The target is a probable molybdenum cofactor guanylyltransferase from Nitrospirota.

Target sequence: MTGVLVAGGQSRRMGRDKRFLELGGQTLLQRTLSLLQSLFAEVLVALAEPVPQLTGRNYRVVTDLIPGCATLGGLYTGLASAGHPRIFAVGCDMPFLNPEAIQRLAGIDAQADVVMPKLATGLQPMHAVYSKACLPHLERMAKAKQLKVQALTEIPGLTVRLVSEKELLDVDPQLLSFFNINTPADLEFARKLLAGSGSERP

Starting minibinder sequence: MRRRRRKLTPLEFFDILLRLGVELYREFKKENPDLSIDEIMEMVEKELRKVREEYEKENGEPFSPQYFYFALRIVKSRMEKEEQ

Computed backbone of the complex, before any changes:
């Protein structure tokens, strides 16, 4: 399975490029990339445009094959460029990814074309498994400007496995994996969680 | 804690949700000793949704669902430990 970091998004509430905001001595992009490299032999970073800080050592940078399609374009590009039949796709705005939760999703249904968490907060298309069977559908959706990746779950020709909260709670009891950083307040909260986690270990 | 001189930050409101959630759980458990943790947490969630709606009205913007559900999960975890 290939790990794909979909990193073509823009900051909407941060006033800066969110990918380079720092948490615990690393950028959000670096945190996610390091985790994927610990789990997958092949790691791709899908970008809308080149990022000088990314040198391609122990991972490969790929640039959107279908421009102007936001995260759907990055997902398509990473999936098309992957050396394995299925990918694990993630954005860089989830700073507390859990290796055991990712391994659960990767292993729960080897026959599925889409393995996607369905939480009380909704579907999680940027923390999910996709097969190359999704490629024709992603391409069609991009051309039609139907940019909601979760619409893949409604396609009759795809085998979809929705993963419930209950199926993740034993490895991720608070579902902290799915905490998103979208605002300065989210970043402040994440910093407090990281500091509080350190103080709880003695 | 519905009205203050200044608007509550999302983090301050999250802390209020945690405190209220634990208090509501204990009250509902005392009133309903035979209900499961999940059944009582449904009652807690229902009341905290009313509190969230009032915060959103006063604050002029939605409270992030991720904080709301994260608070509920922490309350449940604490009450599971308390009932051991």
């Amino acid at each position: 399975m290939t790990g794909v970091l979909v990193a073509g998004g823009q900051s909407r509430r941060m006033g800066r490029d969110k990918r380079f905001l720092e948490l615990g001595g690393q950028t959000l992009l670096q945190r996610t990339l390091s985790l994927l490299q610990s789990l997958f032999a092949e790691v791709l970073v899908a970008l809308a445009e080149p990022v000088p800080q990314l040198t391609g050592r122990n991972y490969r940078v790929v640039t959107d094959l279908i421009p102007g399609c936001a995260t759907l374009g990055g997902l398509y590009t990473g999936l098309a460029s992957a050396g394995h039949p299925r990918i694990f796709a993630v954005g860089c705005d989830m700073p507390f990814l859990n290796p055991e939760a990712i391994q659960r999703l990767a292993g729960i249904d080897a026959q599925a074309d889409v393995v996607m968490p369905k939480l009380a907060t909704g579907l999680q298309p940027m923390h999910a498994v996709y097969s190359k069977a999704c490629l024709p559908h992603l391409e069609r959706m991009a051309k039609a400007k139907q940019l909601k990746v979760q619409a893949l779950t409604e396609i009759p020709g795809l085998t979809v496995r929705l993963v419930s909260e209950k199926e993740l709670l034993d490895v991720d009891p608070q579902l902290l994996s799915f905490f998103n950083i979208n605002t300065p307040a989210d970043l402040e909260f994440a910093r407090k969680l990281l500091a509080g986690s350190g103080s709880e270990r003695p | 804690m519905r009205r203050r001189r200044r608007k509550l930050t999302p983090l301050e409101f999250f802390d209020i949700l945690l405190r209220l959630g634990v208090e509501l759980y204990r009250e509902f458990k005392k009133e309903n000793p035979d209900l499961s943790i999940d059944e009582i947490m449904e009652m807690v969630e229902k009341e905290l949704r009313k509190v969230r709606e009032e915060y959103e009205k006063e604050n002029g913007e939605p409270f992030s669902p991720q904080y709301f559900y994260f608070a509920l999960r922490i309350v449940k975890s604490r009450m599971e430990k308390e009932e051991q």

All structures and binding outcomes described here are computed rather than measured.

Phe70Ala + Arg73Leu, both in the binder's third helix, greatly underperforms the starting design in silico. Phe70 lies against the target's Gln174, Leu176 and Phe189, while Arg73 forms a salt bridge with target Glu165 and rests on Gln174 and Leu175. Alanine removes most of a hydrophobic side chain and leucine removes the charge, and the variant can no longer be placed on the target with confidence. Either loss could be responsible. The starting design remains the parent sequence, on which the next mutations are made.

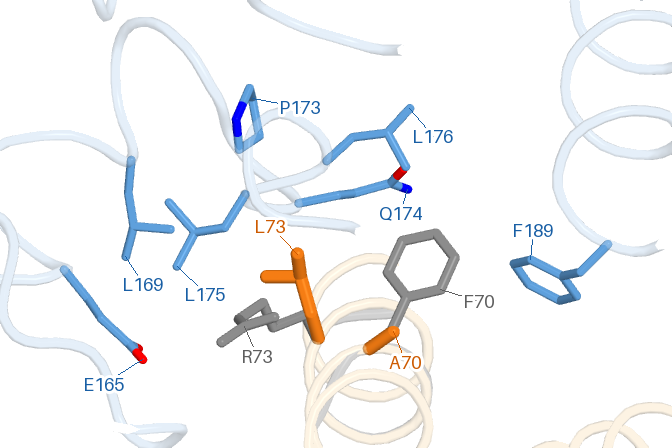
Phe70Ala + Arg73Leu laid onto the parent's pose near target Glu165, Leu176 and Phe189, with old side chains in gray, new ones in orange and target residues in blue. The close-ups each come from a single predicted structure, whose polar contacts are dashed; only those that persist from model to model count as bonds in the text.

Tyr67Trp + Phe70Ile is predicted to bind much more tightly. In the third helix, Tyr67 contacts the target's Phe179 and Phe189 and hydrogen-bonds to its Asp186. Tryptophan keeps both Phe189 and the hydrogen bond, presumably through its indole NH, and trades Phe179 for Ala185. Ile70 picks up Phe179, lets go of Gln174 and stays on Leu176 and Phe189, so its partners are now all hydrophobic. The two side chains may simply share this nonpolar surface better, though their contributions cannot be separated. Both are carried forward in the new parent sequence.

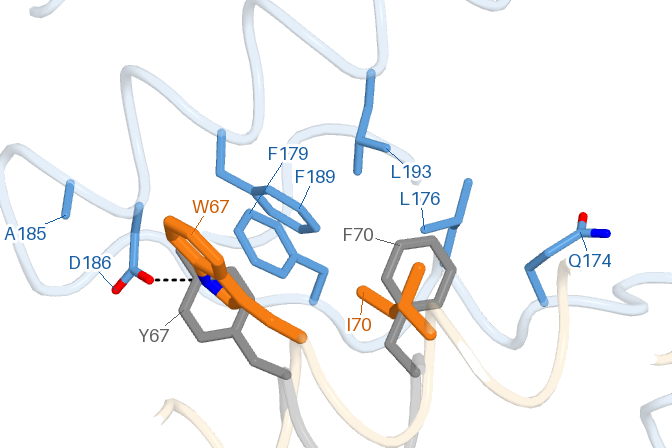
Tyr67Trp + Phe70Ile with target Leu176, Phe179, Ala185, Asp186 and Phe189.

With Phe14Lys + Arg73Ile, predicted binding is far weaker. Phe14, in the binder's first helix, sits against the target's Phe189 and Lys192. A lysine there would put a positive charge beside another lysine and give up the aromatic contact, while isoleucine at 73 cannot pair with target Glu165. Both are plausible liabilities, but the model finds no reliable binding mode in which to examine them. Neither mutation is kept.

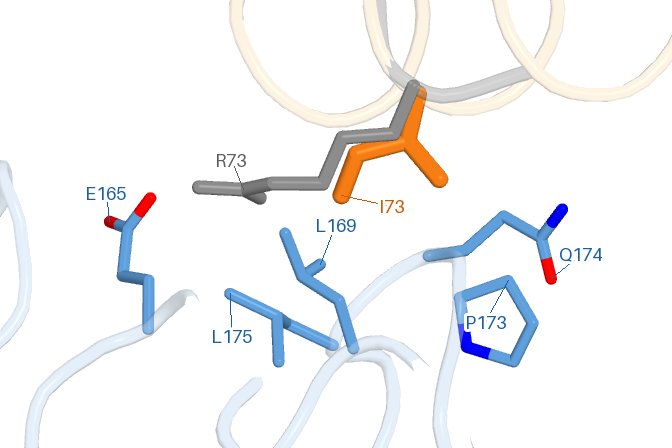
Arg73Ile superimposed on the parent's pose, beside target Glu165, Gln174 and Leu175.

Phe14Trp ranks better than the parent sequence. The larger ring system retains the target's Phe189 and Lys192 and extends to Leu193 on the same helix. Because this is a single mutation, the gain belongs to position 14, and the likely reason is that the indole covers more of the helix's nonpolar face. Trp14 joins the parent sequence.

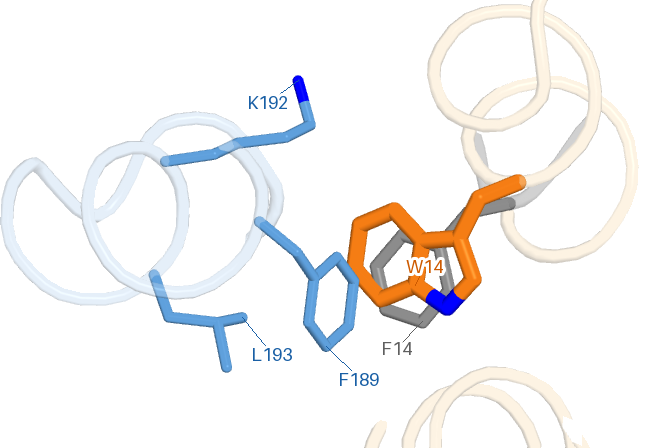
Phe14Trp against target Phe189, Lys192 and Leu193.

Arg73Tyr + Ser77His is predicted to diminish binding sharply. These positions are a turn apart on the third helix and face the same target loop, with Ser77 only grazing Pro173 and Gln174. The variant gives up the salt bridge from Arg73 to target Glu165 and brings two rings close to that loop. Its placement on the target is too uncertain to show whether charge, crowding or something else is at fault, and the parent sequence stays as it is.

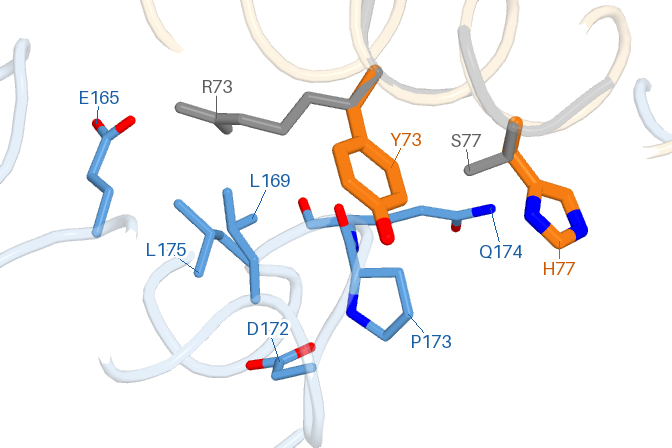
Arg73Tyr + Ser77His overlaid on the parent's pose, near target Glu165, Pro173, Gln174 and Leu175.

Ser77His + Arg78Trp ranks about level with the parent sequence. Like the serine, His77 only brushes the target's Pro173 and Gln174. Further along the third helix, Arg78 hydrogen-bonds to the backbone of target Ser199, and tryptophan exchanges that bond for contact with Arg201, perhaps an even trade. Histidine appears tolerable here, which points to Tyr73, alone or combined with it, as the trouble in the preceding variant. The pair is not adopted.

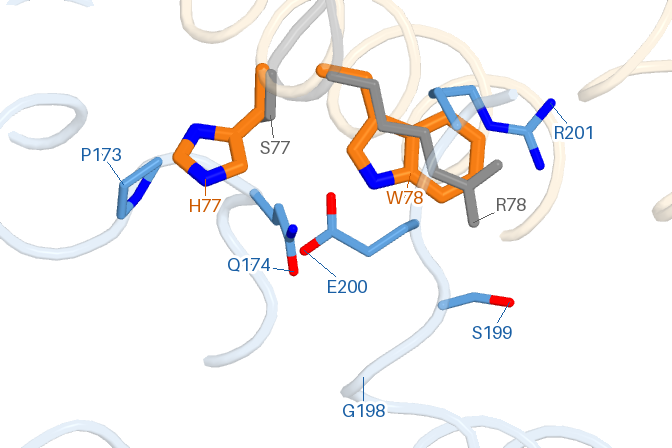
Ser77His + Arg78Trp with target Pro173, Gln174, Ser199 and Arg201.

Ile74Tyr + Arg78Trp is predicted to boost binding. Ile74, in the third helix, touches only the target's Gln174, whereas tyrosine also reaches Leu193 and Gly198. Trp78 now lies along the target's C-terminal tail, from Ser199 through Pro202, and makes a backbone hydrogen bond with Arg201. Other binder residues meet the tail too: Arg19 contacts Pro202 and Glu82 forms a salt bridge with Arg201, although Arg26 comes close to that same positive charge.

Since Trp78 brings no net gain when paired with His77, the benefit probably comes from Tyr74 or from the two aromatics holding the tail together. This variant becomes the parent sequence.

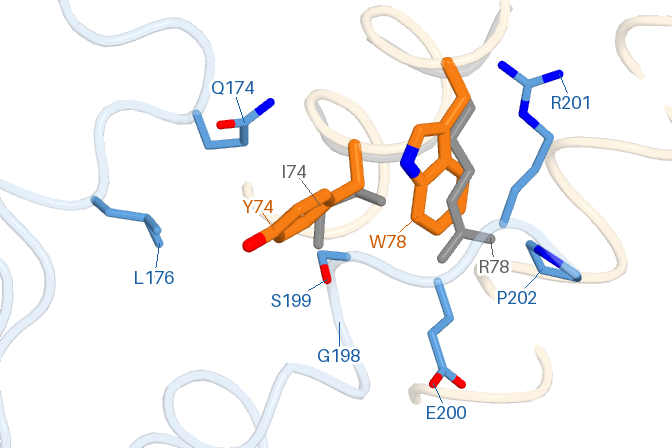
Ile74Tyr + Arg78Trp with target Gln174 and the stretch from Gly198 to Pro202.

Gln66Trp + Tyr74Leu ranks far worse. Gln66, in the third helix, rests on the target's Phe179 and hydrogen-bonds to the backbone of Asn180. Tryptophan adds contact with target Thr121 and Phe178 but forfeits that bond. Leu74 keeps only Gln174, falling short of Leu193 and Gly198. The binder's Arg73 and Ser77 also lose their hydrogen bonds to target Gln174, and Arg26 moves away from Arg201. The extra bulk at 66 apparently cannot offset these scattered losses, and both mutations are dropped.

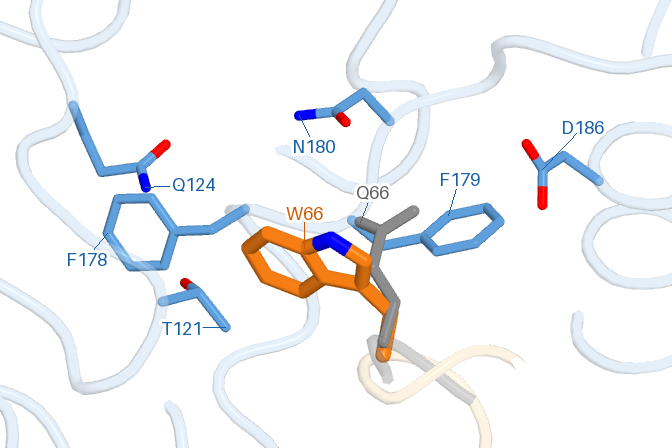
Gln66Trp among target Thr121, Phe178, Phe179 and Asn180.

Arg19Tyr + Gln66Leu is predicted to bind more weakly than the parent sequence. In the first helix, Tyr19 makes only glancing contact with the target's Pro202, where arginine sits firmly. Leu66 preserves the contact with target Phe179, but its side chain has no polar group to offer the Asn180 backbone. That missing hydrogen bond is a reasonable suspect, although the change at 19 may contribute. The parent sequence is retained.

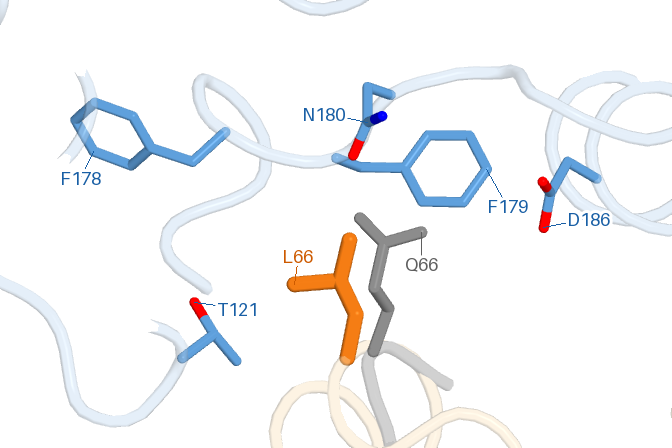
Gln66Leu beside target Phe179 and Asn180.

Arg19Glu + Arg73Tyr leaves predicted binding essentially unchanged. Glu19 has no persistent contact with the target. Tyr73 replaces the salt bridge to target Glu165 with a hydrogen bond, stays on Gln174 and Leu175 and adds Leu169, while giving up arginine's bond to the Gln174 backbone. At the target's Arg201, the Trp78 backbone bond and the Glu82 salt bridge disappear, but so does the unfavorable approach of Arg26.

The salt bridge at 73 is therefore dispensable in this setting, and the contacts do not explain why tyrosine fares so differently in the earlier pairing with His77. With no gain, the variant is set aside.

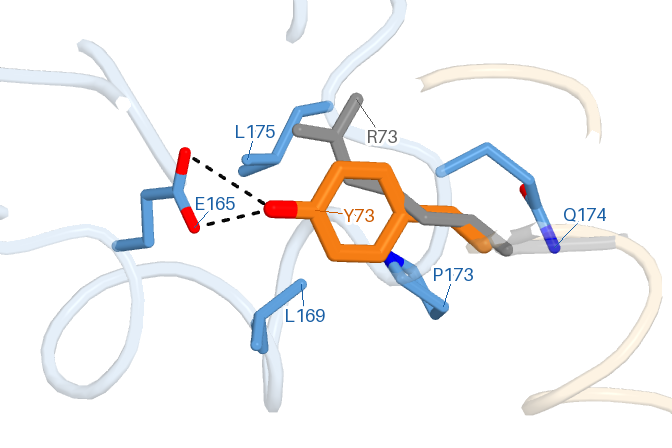
Arg73Tyr with target Glu165, Leu169, Gln174 and Leu175.

Gln66Leu + Tyr74Phe underperforms in silico by a wide margin. Leu66 again touches the target's Phe179 without bonding to Asn180. Phe74 holds on to target Gln174 and Leu193, but no longer reaches Gly198. The drop is larger than when Leu66 accompanies Tyr19, suggesting that the tyrosine hydroxyl at 74 matters, though such modest contact changes do not fully account for its size. The parent sequence keeps Gln66 and Tyr74.

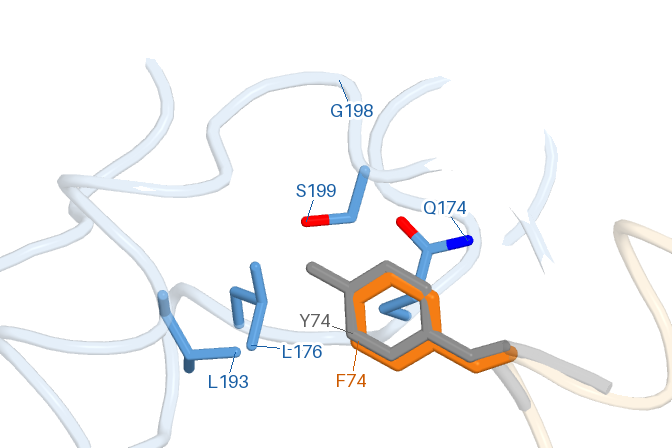
Tyr74Phe near target Gln174, Leu193 and Gly198.

Ser77His on its own makes no appreciable difference to the ranking. In the current parent sequence, Ser77 hydrogen-bonds to the target's Gln174, and histidine swaps this for contact with Pro173. Either the two interactions are of similar worth or neither matters much. Serine stays.

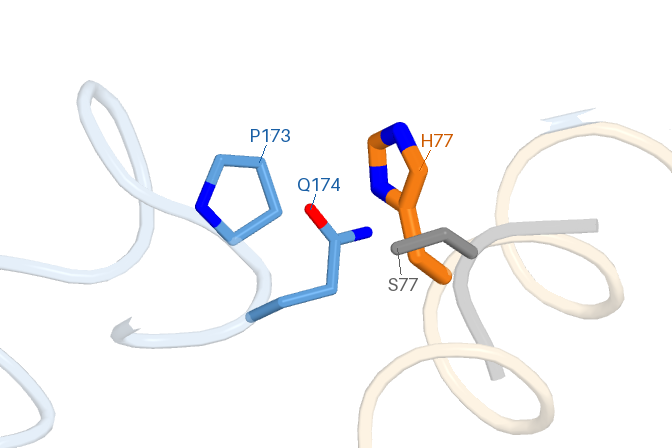
Ser77His next to target Pro173 and Gln174.

For Trp14Phe + Tyr74Phe, predicted binding is weaker. Trp14 by now spans the target's Phe189, Lys192, Leu193 and Gly198, and phenylalanine retains only Phe189. Phe74 contacts target Gln174, Leu193 and Ser199, so neither binder residue touches Gly198 any longer. Reversing the favorable mutation at 14 could be enough to explain the decline, which leaves the cost of Phe74 itself uncertain. Neither change is carried forward.

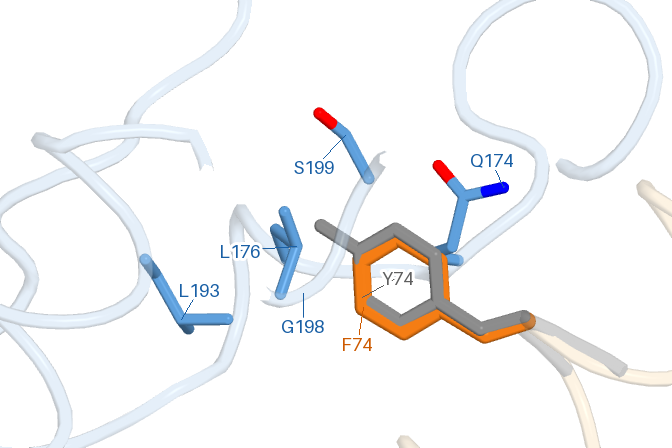
Tyr74Phe with target Gln174, Leu193, Gly198 and Ser199.

Lys76Arg performs about as well as the parent sequence in silico. Although position 76 is on the third helix, neither side chain makes lasting contact with the target. A swap that preserves charge away from the interface would be expected to do little, and lysine is retained.

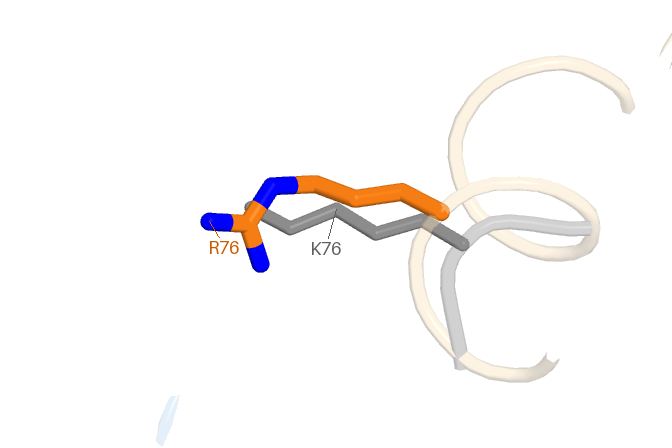
Lys76Arg, with no target residue near enough to be drawn.

Trp14Lys + Lys81Tyr is predicted to bind far more weakly. Lys81, late in the third helix, has no stable partner on the target, whereas Trp14 covers the patch around target Phe189, Lys192 and Leu193. No dependable model of the complex emerges, just as with the earlier variant carrying Lys14. Replacing a large aromatic with a positive charge next to Lys192 is the likelier cause, although Tyr81 is not tested alone. The parent sequence is unchanged.

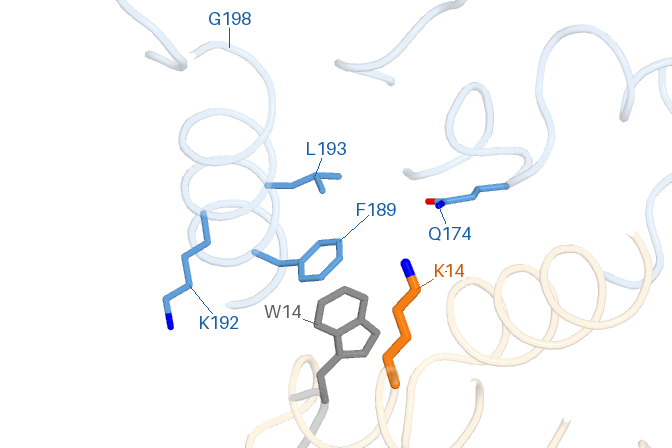
Trp14Lys laid onto the parent's pose, beside target Phe189, Lys192, Leu193 and Gly198.

The best design overall carries Phe14Trp + Tyr67Trp + Phe70Ile + Ile74Tyr + Arg78Trp. It ranks far better than the starting design, and its interface is predicted with confidence.

Final sequence: MRRRRRKLTPLEFWDILLRLGVELYREFKKENPDLSIDEIMEMVEKELRKVREEYEKENGEPFSPQWFYIALRYVKSWMEKEEQ

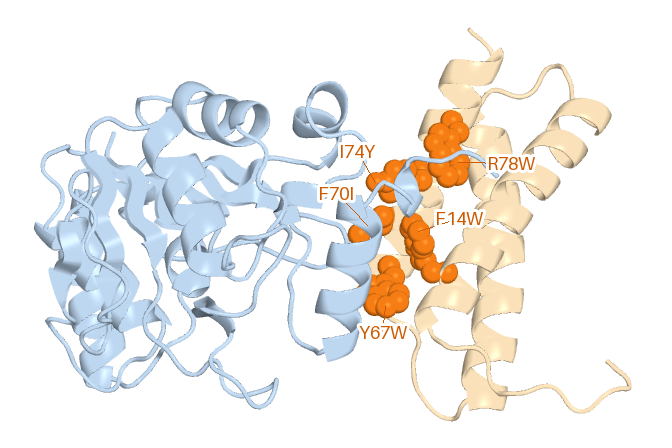
The final complex, with the target in pale blue, the binder in pale orange and side chains that differ from the start as orange spheres.

For this target, the predictions favor hydrophobic coverage of Phe189 and its neighbors Leu176, Phe179 and Leu193. On the binder, that means a large aromatic at 14, where tryptophan beats phenylalanine, and Trp67 paired with the branched Ile70, with Trp67 also hydrogen-bonding to target Asp186. Tyr74 and Trp78 together extend the interface toward the target's tail, although the individual bonds to Arg201 appear expendable.

Around this core, the predictions favor side chains that can make polar contacts: glutamine at 66 for the target's Asn180 backbone, and arginine at 73 for its Glu165, with tyrosine tolerated in one setting. Position 77 accepts serine or histidine, and 76 lysine or arginine. The changes to avoid, all seen only in paired mutations, are lysine at 14, leucine or tryptophan at 66, alanine at 70, aliphatic residues at 73, and leucine or phenylalanine in place of Tyr74.